Side-chain substitutions in a minibinder against a Listeria epimerase

The surface this binder covers is made mostly of loops, with a short stretch of helix, and it mixes acidic, polar and aromatic side chains. It belongs to the putative N-acetylmannosamine-6-phosphate 2-epimerase of Listeria monocytogenes serovar 1/2a. All structures and binding outcomes here are computational estimates, and none has been measured.

Target sequence: MGNSVMEKIKGGLVVSCQALEDEPLHSAFIMSKMALAAVQGGAVGIRANTAKDIRAIQSEIDVPIIGIYKKDYDDSDVFITPTLKEVREICETGVEIVAMDATTRKRPHNEDLKDILSAIRKEFPNTLFMADTASIEDVYYADSLGFDLIGTTLYGYTEETANKNISDDDFSHLKEVLKSTKRPVIAEGKIDSPSKARQVLTLGCYAVVVGGAVTRPQEITTRFTNEIQKIQEERGK

Starting binder, 67 residues: SDYDTMNEAQLKVAYDRIMRILTKKVKVADKSMKDEFKKLKRDLTGGLREAAKALRRFFKKLRMKLL

A model of the two together, with the target as the first chain:
């Protein structure tokens, strides 16, 4: 596929710029500056949450955007772009790629993923859709529905996969995903070092997404303070 | 994963599993989330069903924030 959006992100780093309402950096302005800094650092794309943040980021950068809409519904564990309403709202921003939960779990309002994707493709025929998956069964499901990209985003983040990490058993899950689909695979989730980012691309991923390890100072600070705290734990022996 | 329809044995298994998962995942969360989890554990005084639901709701919050 000679899509210019896909060529722009091929083999590169997409940086996820997100801060929820209870995070210190929750601000469309701050997210736009975070995205600009990431692009200055060599990011080839940005992943962003909500139309408000997306529009602010669009004013600052010229790389492809993967848009999502995190929305909490009480009746479902699906929160990444969970309903047709959220998918449409993100598509209306004009982002090149929209990502959504593509697990087989029940969605809010008992909406069906196949029906959502069918409806939104008619409305936005030029938008690419990325499936955020957890299990290999989700990958087969998303592939069968015709998602343009397959992401590993939810691996380790569903109840079913909660004890898992993308690097477990020498990236065994990622290797299986790469064998299970011919669609471009985007490695995302728990990629918290430059060496892991390099490794997933070496394994054959089309691109890699890194979030909190780049864009959440509270997470980055926690890595340092956790390591320093081991001094006190050792002294208390 | 419908905690409302589980019997007590199923709830115990679900509770123990989610407690183990949260204990691990909170280690990499920021101080605010660590403190919130500590408070939640201290406040688990209801029946097993209510405790498991509270942990599940916290797990969703943590996933939304880390992901």
């Amino acid at each position: 596929m000679g899509n210019s959006v896909m060529e722009k992100i091929k083999g590169g780093l997409v940086v996820s710029c997100q801060a929820l309402e209870d995070e210190p950096l929750h601000s469309a302005f701050i997210m736009s500056k975070m995205a600009l800094a990431a692009v200055q650092g060599g990011a080839v794309g940005i992943r962003a949450n909500t139309a408000k943040d997306i529009r602010a980021i669009q004013s600052e950068i010229d790389v492809p955007i993967i848009g999502i809409y995190k929305k909490d519904y009480d009746d479902s564990d699906v929160f990444i772009t969970p309903t047709l309403k959220e998918v449409r709202e993100i598509c209306e921003t004009g982002v090149e790629i929209v990502a959504m939960d593509a697990t087989t779990r029940k969605r809010p309002h008992n909406e069906d993923l196949k029906d959502i994707l069918s409806a939104i493709r008619k409305e936005f025929p030029n938008t690419l859709f990325m499936a955020d998956t957890a299990s290999i069964e989700d990958v087969y499901y998303a592939d069968s529905l015709g998602f343009d990209l397959i992401g590993t985003t939810l691996y380790g983040y569903t109840e079913e996969t909660a004890n898992k990490n993308i690097s477990d058993d020498d990236f065994s899950h990622l290797k299986e995903v790469l064998k299970s689909t011919k669609r471009p695979v985007i490695a995302e989730g728990k990629i918290d070092s430059p060496s892991k980012a390099r490794q997933v691309l070496t394994l054959g991923c089309y691109a890699v997404v890194v979030g909190g390890a780049v864009t959440r100072p509270q997470e980055i600070t926690t890595r340092f303070t956790n390591e320093i705290q081991k001094i006190q734990e050792e002294r208390g022996k | 994963s419908d905690y409302d329809t589980m019997n007590e044995a199923q709830l115990k298994v679900a509770y123990d599993r989610i407690m183990r998962i949260l204990t691990k995942k909170v280690k990499v969360a920021d101080k605010s989330m660590k403190d919130e989890f500590k408070k939640l554990k201290r406040d688990l005084t209801g029946g097993l069903r209510e405790a498991a639901k509270a942990l599940r709701r916290f797990f969703k919050k943590l996933r939304m924030k880390l992901l």

Each step makes substitutions in the running best binder and is compared with it. Substitutions are carried forward only when predicted binding improves.

1. Problem: What happens when K25W and M64Y put aromatic rings into helices 1 and 3? Solution: Predicted binding is unchanged. W25 rests against target Y157 but gives up the lysine's hydrogen bonds to the backbone of target G156 and A162. Y64 keeps the methionine's contacts with target K70, D72 and F79 and also reaches L20 and K71. The gains and losses may offset each other.

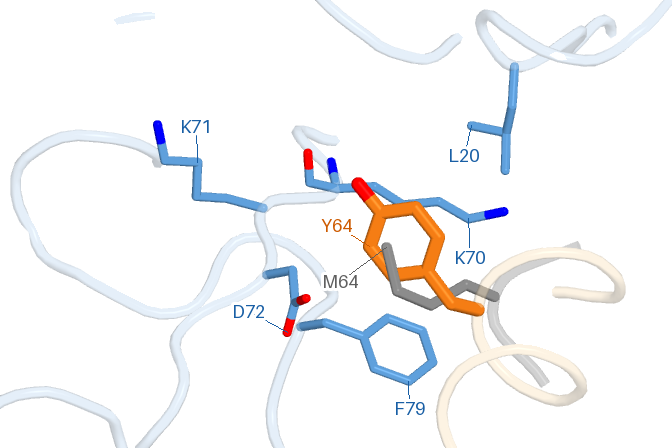
M64Y beside target L20, K70, K71, D72 and F79, with the old side chain in gray, the new one in orange and target residues in blue. These views use one predicted model apiece and draw its polar contacts as dashes; the text goes by what most predictions agree on, which may be fewer bonds.

2. Problem: How does the binder fare with K25H in helix 1 and L67E at its tail? Solution: There is no real change in predicted binding. H25 hydrogen-bonds to target N163 in place of G156 and A162. E67 leaves the leucine's site on target F79, T153 and Y157 and bonds to Q18 and the backbone of G211 and G212. These polar contacts may make up for the lost hydrophobic packing.

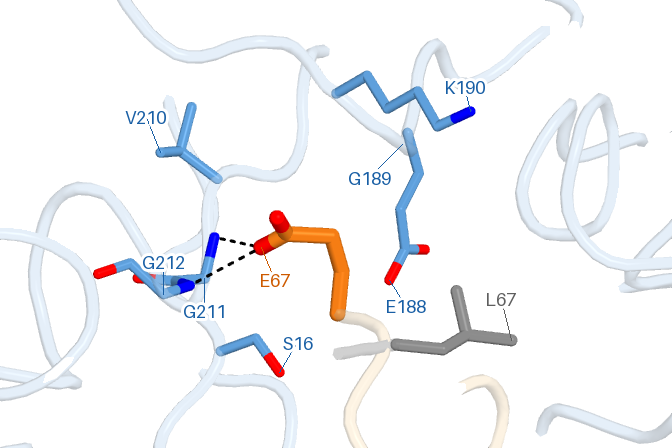
L67E among target residues including E188, G211 and G212.

3. Problem: What does L67I do by itself? Solution: It leaves predicted binding unchanged. Isoleucine still lies against target F79 and Y157, and its backbone bonds to Q18 while the T153 contact drops away. This aromatic patch seems to accept either hydrophobic shape.

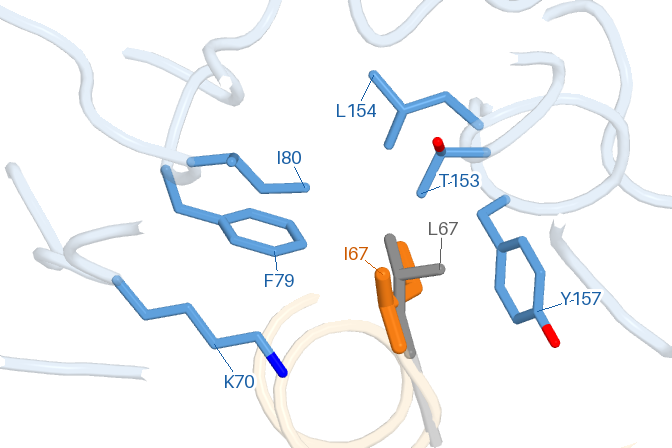
L67I with target residues including F79, T153 and Y157.

4. Problem: What follows from S1N at the start of the chain and K61H in helix 3? Solution: Predicted binding stays about the same. Binder S1 only grazes target E159, and N1 has no lasting partner. H61 turns a marginal contact with target D22 into a hydrogen bond, but the pair shows no net benefit.

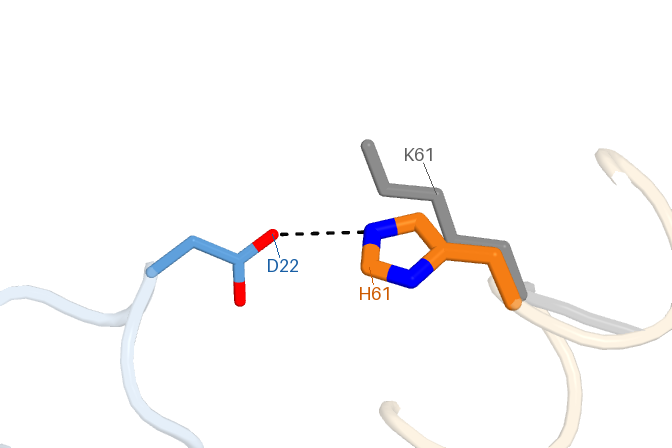
K61H next to target D22.

5. Problem: What is the effect of Y3D, in the opening loop, together with L67I? Solution: Predicted binding is greatly reduced, and the binder can no longer be placed reliably on the target. Since L67I alone is tolerated, suspicion falls on Y3D. Binder Y3 only brushes target E159, so lost contacts do not explain the drop. Repulsion from that acid or a disturbed binder fold is possible.

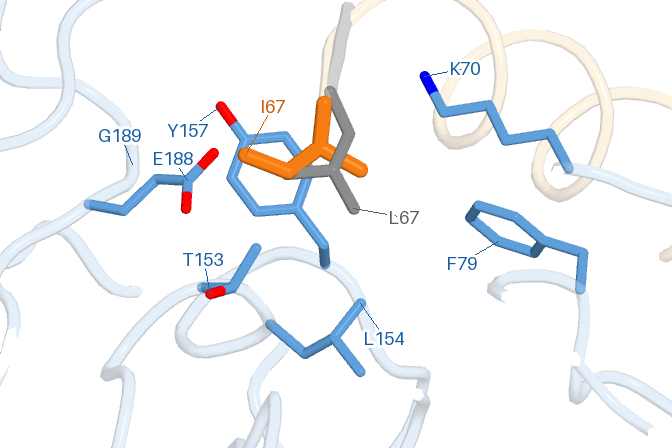
L67I shown with target residues including F79, Y157 and E188.

6. Problem: How does L67I fare alongside V28S in helix 1? Solution: Predicted binding is unchanged, so the starting design remains the running best. Binder position 28 has only a glancing contact with target T222 and N226, whether it is hydrophobic or polar. I67 keeps only target Y157 of the leucine's partners, at no evident cost.

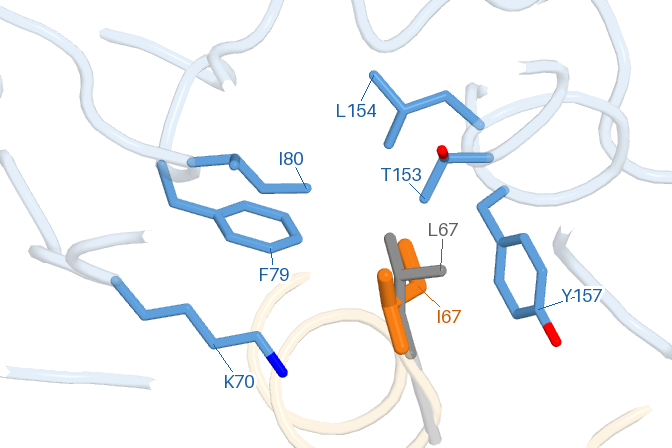
L67I near target F79, T153, L154 and Y157.

7. Problem: What comes of K65R, which exchanges one positive side chain for another in helix 3? Solution: Predicted binding is improved, and this variant becomes the running best. Like the lysine, R65 forms a salt bridge with target D22, lies against E23 and bonds through its backbone to R216. The contacts therefore do not explain the gain, though arginine's broad guanidinium group may engage the acidic loop more effectively.

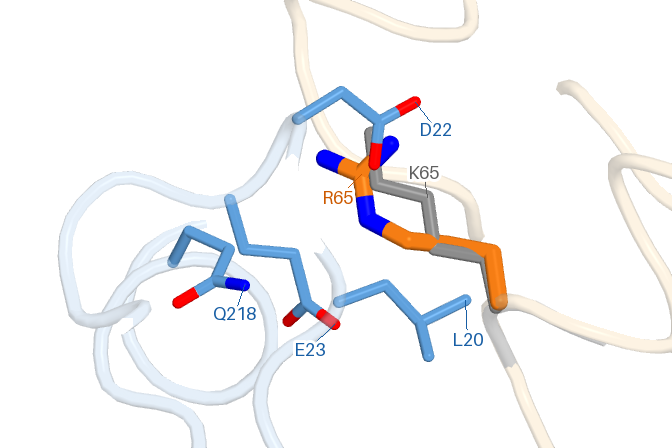
K65R with target L20, D22, E23 and Q218.

8. Problem: What do R17N in helix 1 and M64I in helix 3 do together? Solution: They reduce predicted binding. The shorter N17 loses the arginine's hydrogen bond to the backbone of target E159. I64 retains the methionine's partners, but binder K60 and R63 both lose touch with target F79, and R63 no longer bonds to the backbone of target Y157. Either substitution could be responsible.

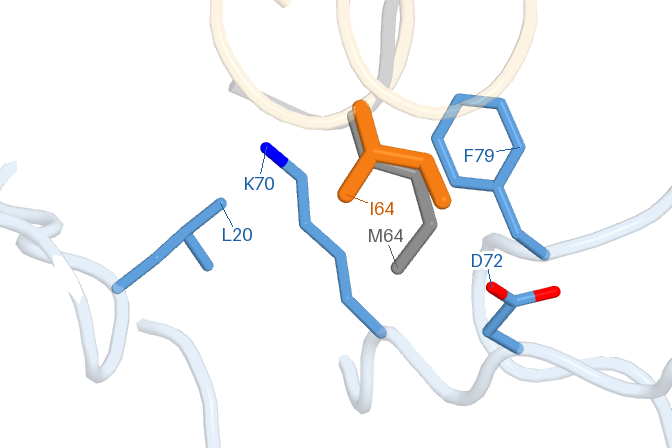
M64I beside target L20, K70, D72 and F79.

9. Problem: What if R17N is paired with R56Y in helix 3? Solution: Predicted binding is reduced. Binder R56 forms salt bridges with target D77 and E159, whereas tyrosine offers only a hydrogen bond to D77. N17 hardly reaches target E159. Removing positive charge beside these acids is a plausible cause, although neither substitution is tested alone.

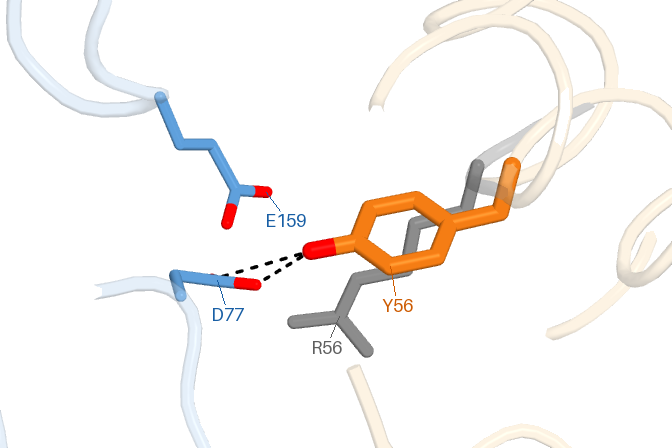
R56Y with target D77 and E159.

10. Problem: How does the binder respond to F59H in helix 3? Solution: This single substitution reduces predicted binding. Phenylalanine sits against target E159 and A162, while histidine makes no consistent contact. Binder R17 gains a salt bridge with target E159, yet the loss stands, suggesting that position 59 benefits from the larger, nonpolar ring.

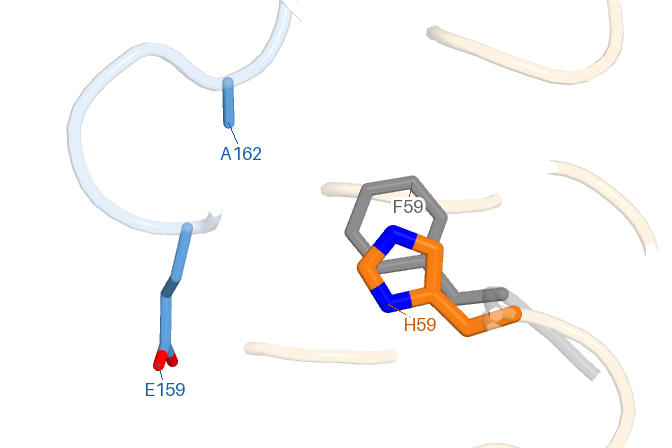
F59H beside target E159 and A162.

11. Problem: What results from A29N, in the loop after helix 1, and E36Y in helix 2? Solution: Predicted binding is sharply reduced, with no dependable model of the complex. Beforehand, binder A29 just skims target T222, and binder E36 lies near the similarly charged target D22. Removing that repulsion might be expected to help, so these contacts do not account for the result, and the two substitutions cannot be separated.

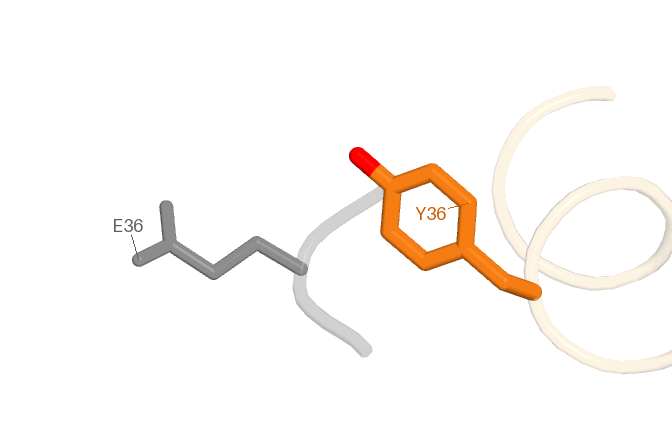
E36Y with the old binder laid onto the new pose, where no target residue is near enough to be drawn.

12. Problem: What happens with K34N in helix 2 and R65D in helix 3? Solution: There is a large reduction in predicted binding, and the binder's placement becomes uncertain. In the running best, K34 hydrogen-bonds to target N226 and R65 pairs with target D22. An aspartate facing target D22 and E23 would probably be repelled, though K34N may contribute too.

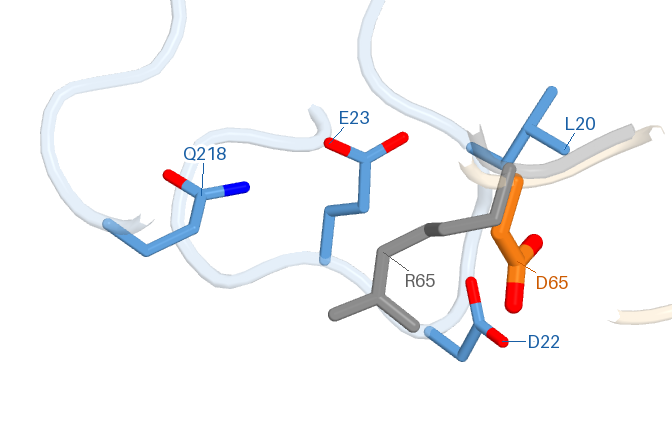
R65D with target L20, D22, E23 and Q218.

13. Problem: What is the effect of K25I and K27H, both in helix 1? Solution: Predicted binding is unchanged. I25 loses the hydrogen bonds to target G156 and A162, and H27 loses the backbone bond to target N226. In exchange, a positive charge near target K190 is gone, and binder K24, K31 and L66 pick up contacts with target N163, T222 and Y157, respectively. These effects may cancel.

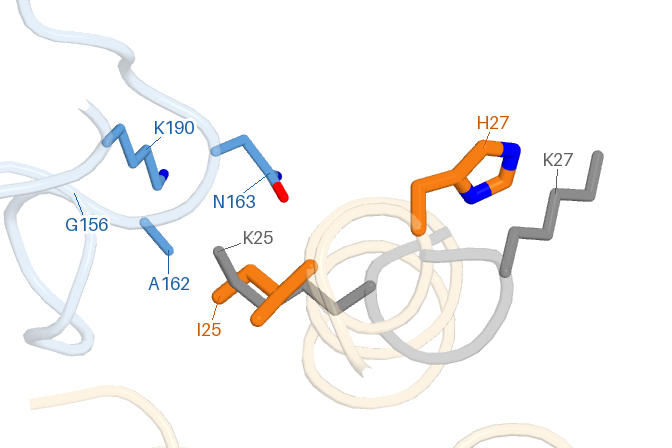
K25I and K27H with target G156, A162, N163 and K190.

14. Problem: How do the neighboring helix 1 substitutions K24E and K25M fare? Solution: Predicted binding is improved, and both join R65 in the running best. Where K24 has no regular partner, E24 lies against target N163. M25 trades the lysine's bonds to target G156 and A162 for packing and a backbone hydrogen bond with N163. Binder I21 also bonds to target N163, and binder R17 gains a salt bridge with target E159. A closer fit here and less positive charge near target K190 may both help, but neither substitution can take the credit alone.

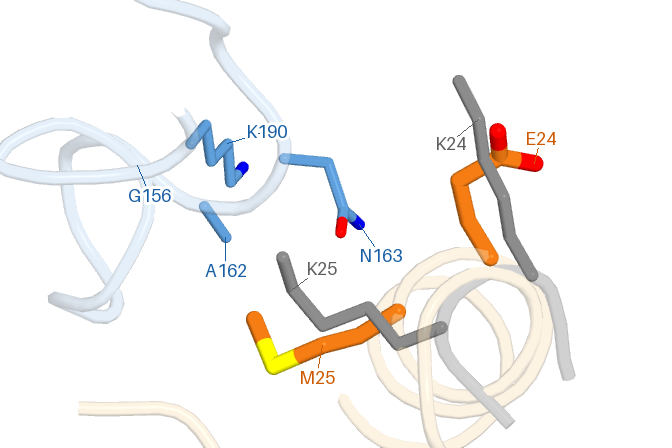
K24E and K25M with target G156, A162, N163 and K190.

15. Problem: What does L67I do in this running best? Solution: Predicted binding holds level, so leucine stays. I67 touches target Y157 but loses F79 and T153, which suggests some latitude in how the binder's tail packs.

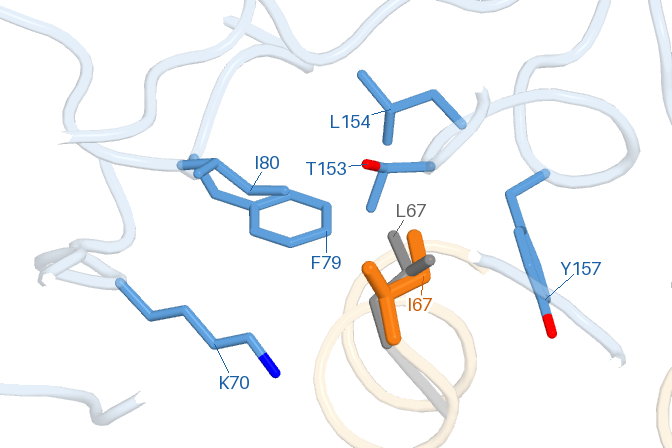
L67I among target residues including F79, T153 and Y157.

16. Problem: What happens when I18L in helix 1 accompanies L67I? Solution: The pair leaves predicted binding unchanged. Binder position 18 goes from no stable contact to a faint one with target E159, and I67 again keeps only target Y157. Both substitutions preserve size and hydrophobicity, which may be why they matter little.

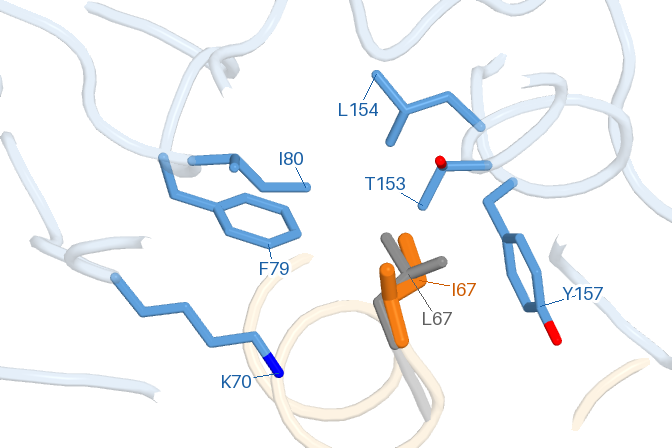
L67I near target F79, I80, T153 and Y157.

17. Problem: What comes of combining R63V in helix 3 with L67I? Solution: Predicted binding is slightly improved, and both are kept. V63 holds the arginine's packing against target F79 and Y157, giving up a salt bridge with target D77 but also removing a positive charge near target R105. I67 contacts target F79, T153 and Y157, as leucine does. Because L67I alone is neutral in step 15, the small gain probably comes from R63V or from how the two fit together.

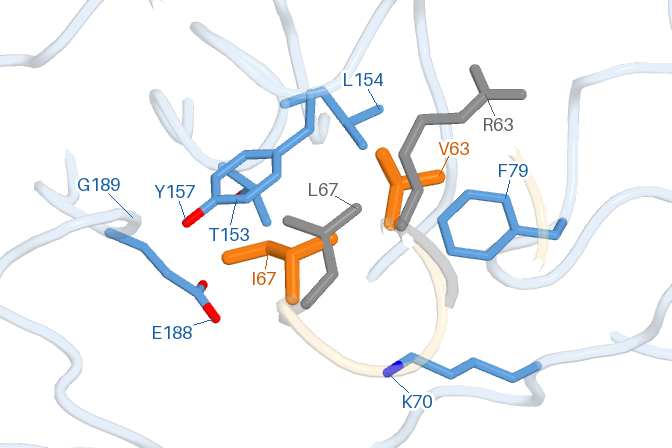
R63V and L67I with target residues including F79, T153 and Y157.

The best design overall is that of step 17, carrying K24E, K25M, R63V, K65R and L67I. Its complex is modelled with confidence, and its predicted binding is greatly improved over the start.

Final binder: SDYDTMNEAQLKVAYDRIMRILTEMVKVADKSMKDEFKKLKRDLTGGLREAAKALRRFFKKLVMRLI

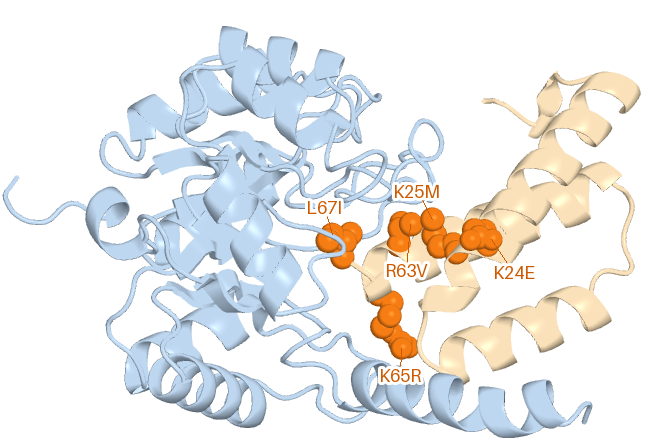
The whole final complex, with the target in pale blue, the binder in pale orange and the side chains that differ from the start as orange spheres.

On this target, the predictions favor a binder whose helix 3 brings positive side chains to the acidic loops. The clearest case is position 65, beside target D22 and E23, where arginine outperforms lysine. Binder R56 pairs with target D77 and E159, binder K60 with target D72, and binder K61 with target D22, while R17 reaches target E159 from helix 1.

Between these charges, the predictions favor nonpolar packing: phenylalanine at 59 against target T158 and E159, and hydrophobic residues at 63, 64 and 67 around target F79 and Y157. Position 67 is permissive, with leucine and isoleucine about equal. On helix 1, glutamate at 24 and methionine at 25 are favored as a pair beside target N163. Positive charge seems dispensable at 25 and 63, which lie near the target's own K190 and R105.

The predictions argue against histidine at 59 and against R17N paired with either M64I or R56Y. The combinations most to be avoided are K34N with R65D, A29N with E36Y, and Y3D with L67I, which caution that even positions with little target contact may not be free to change.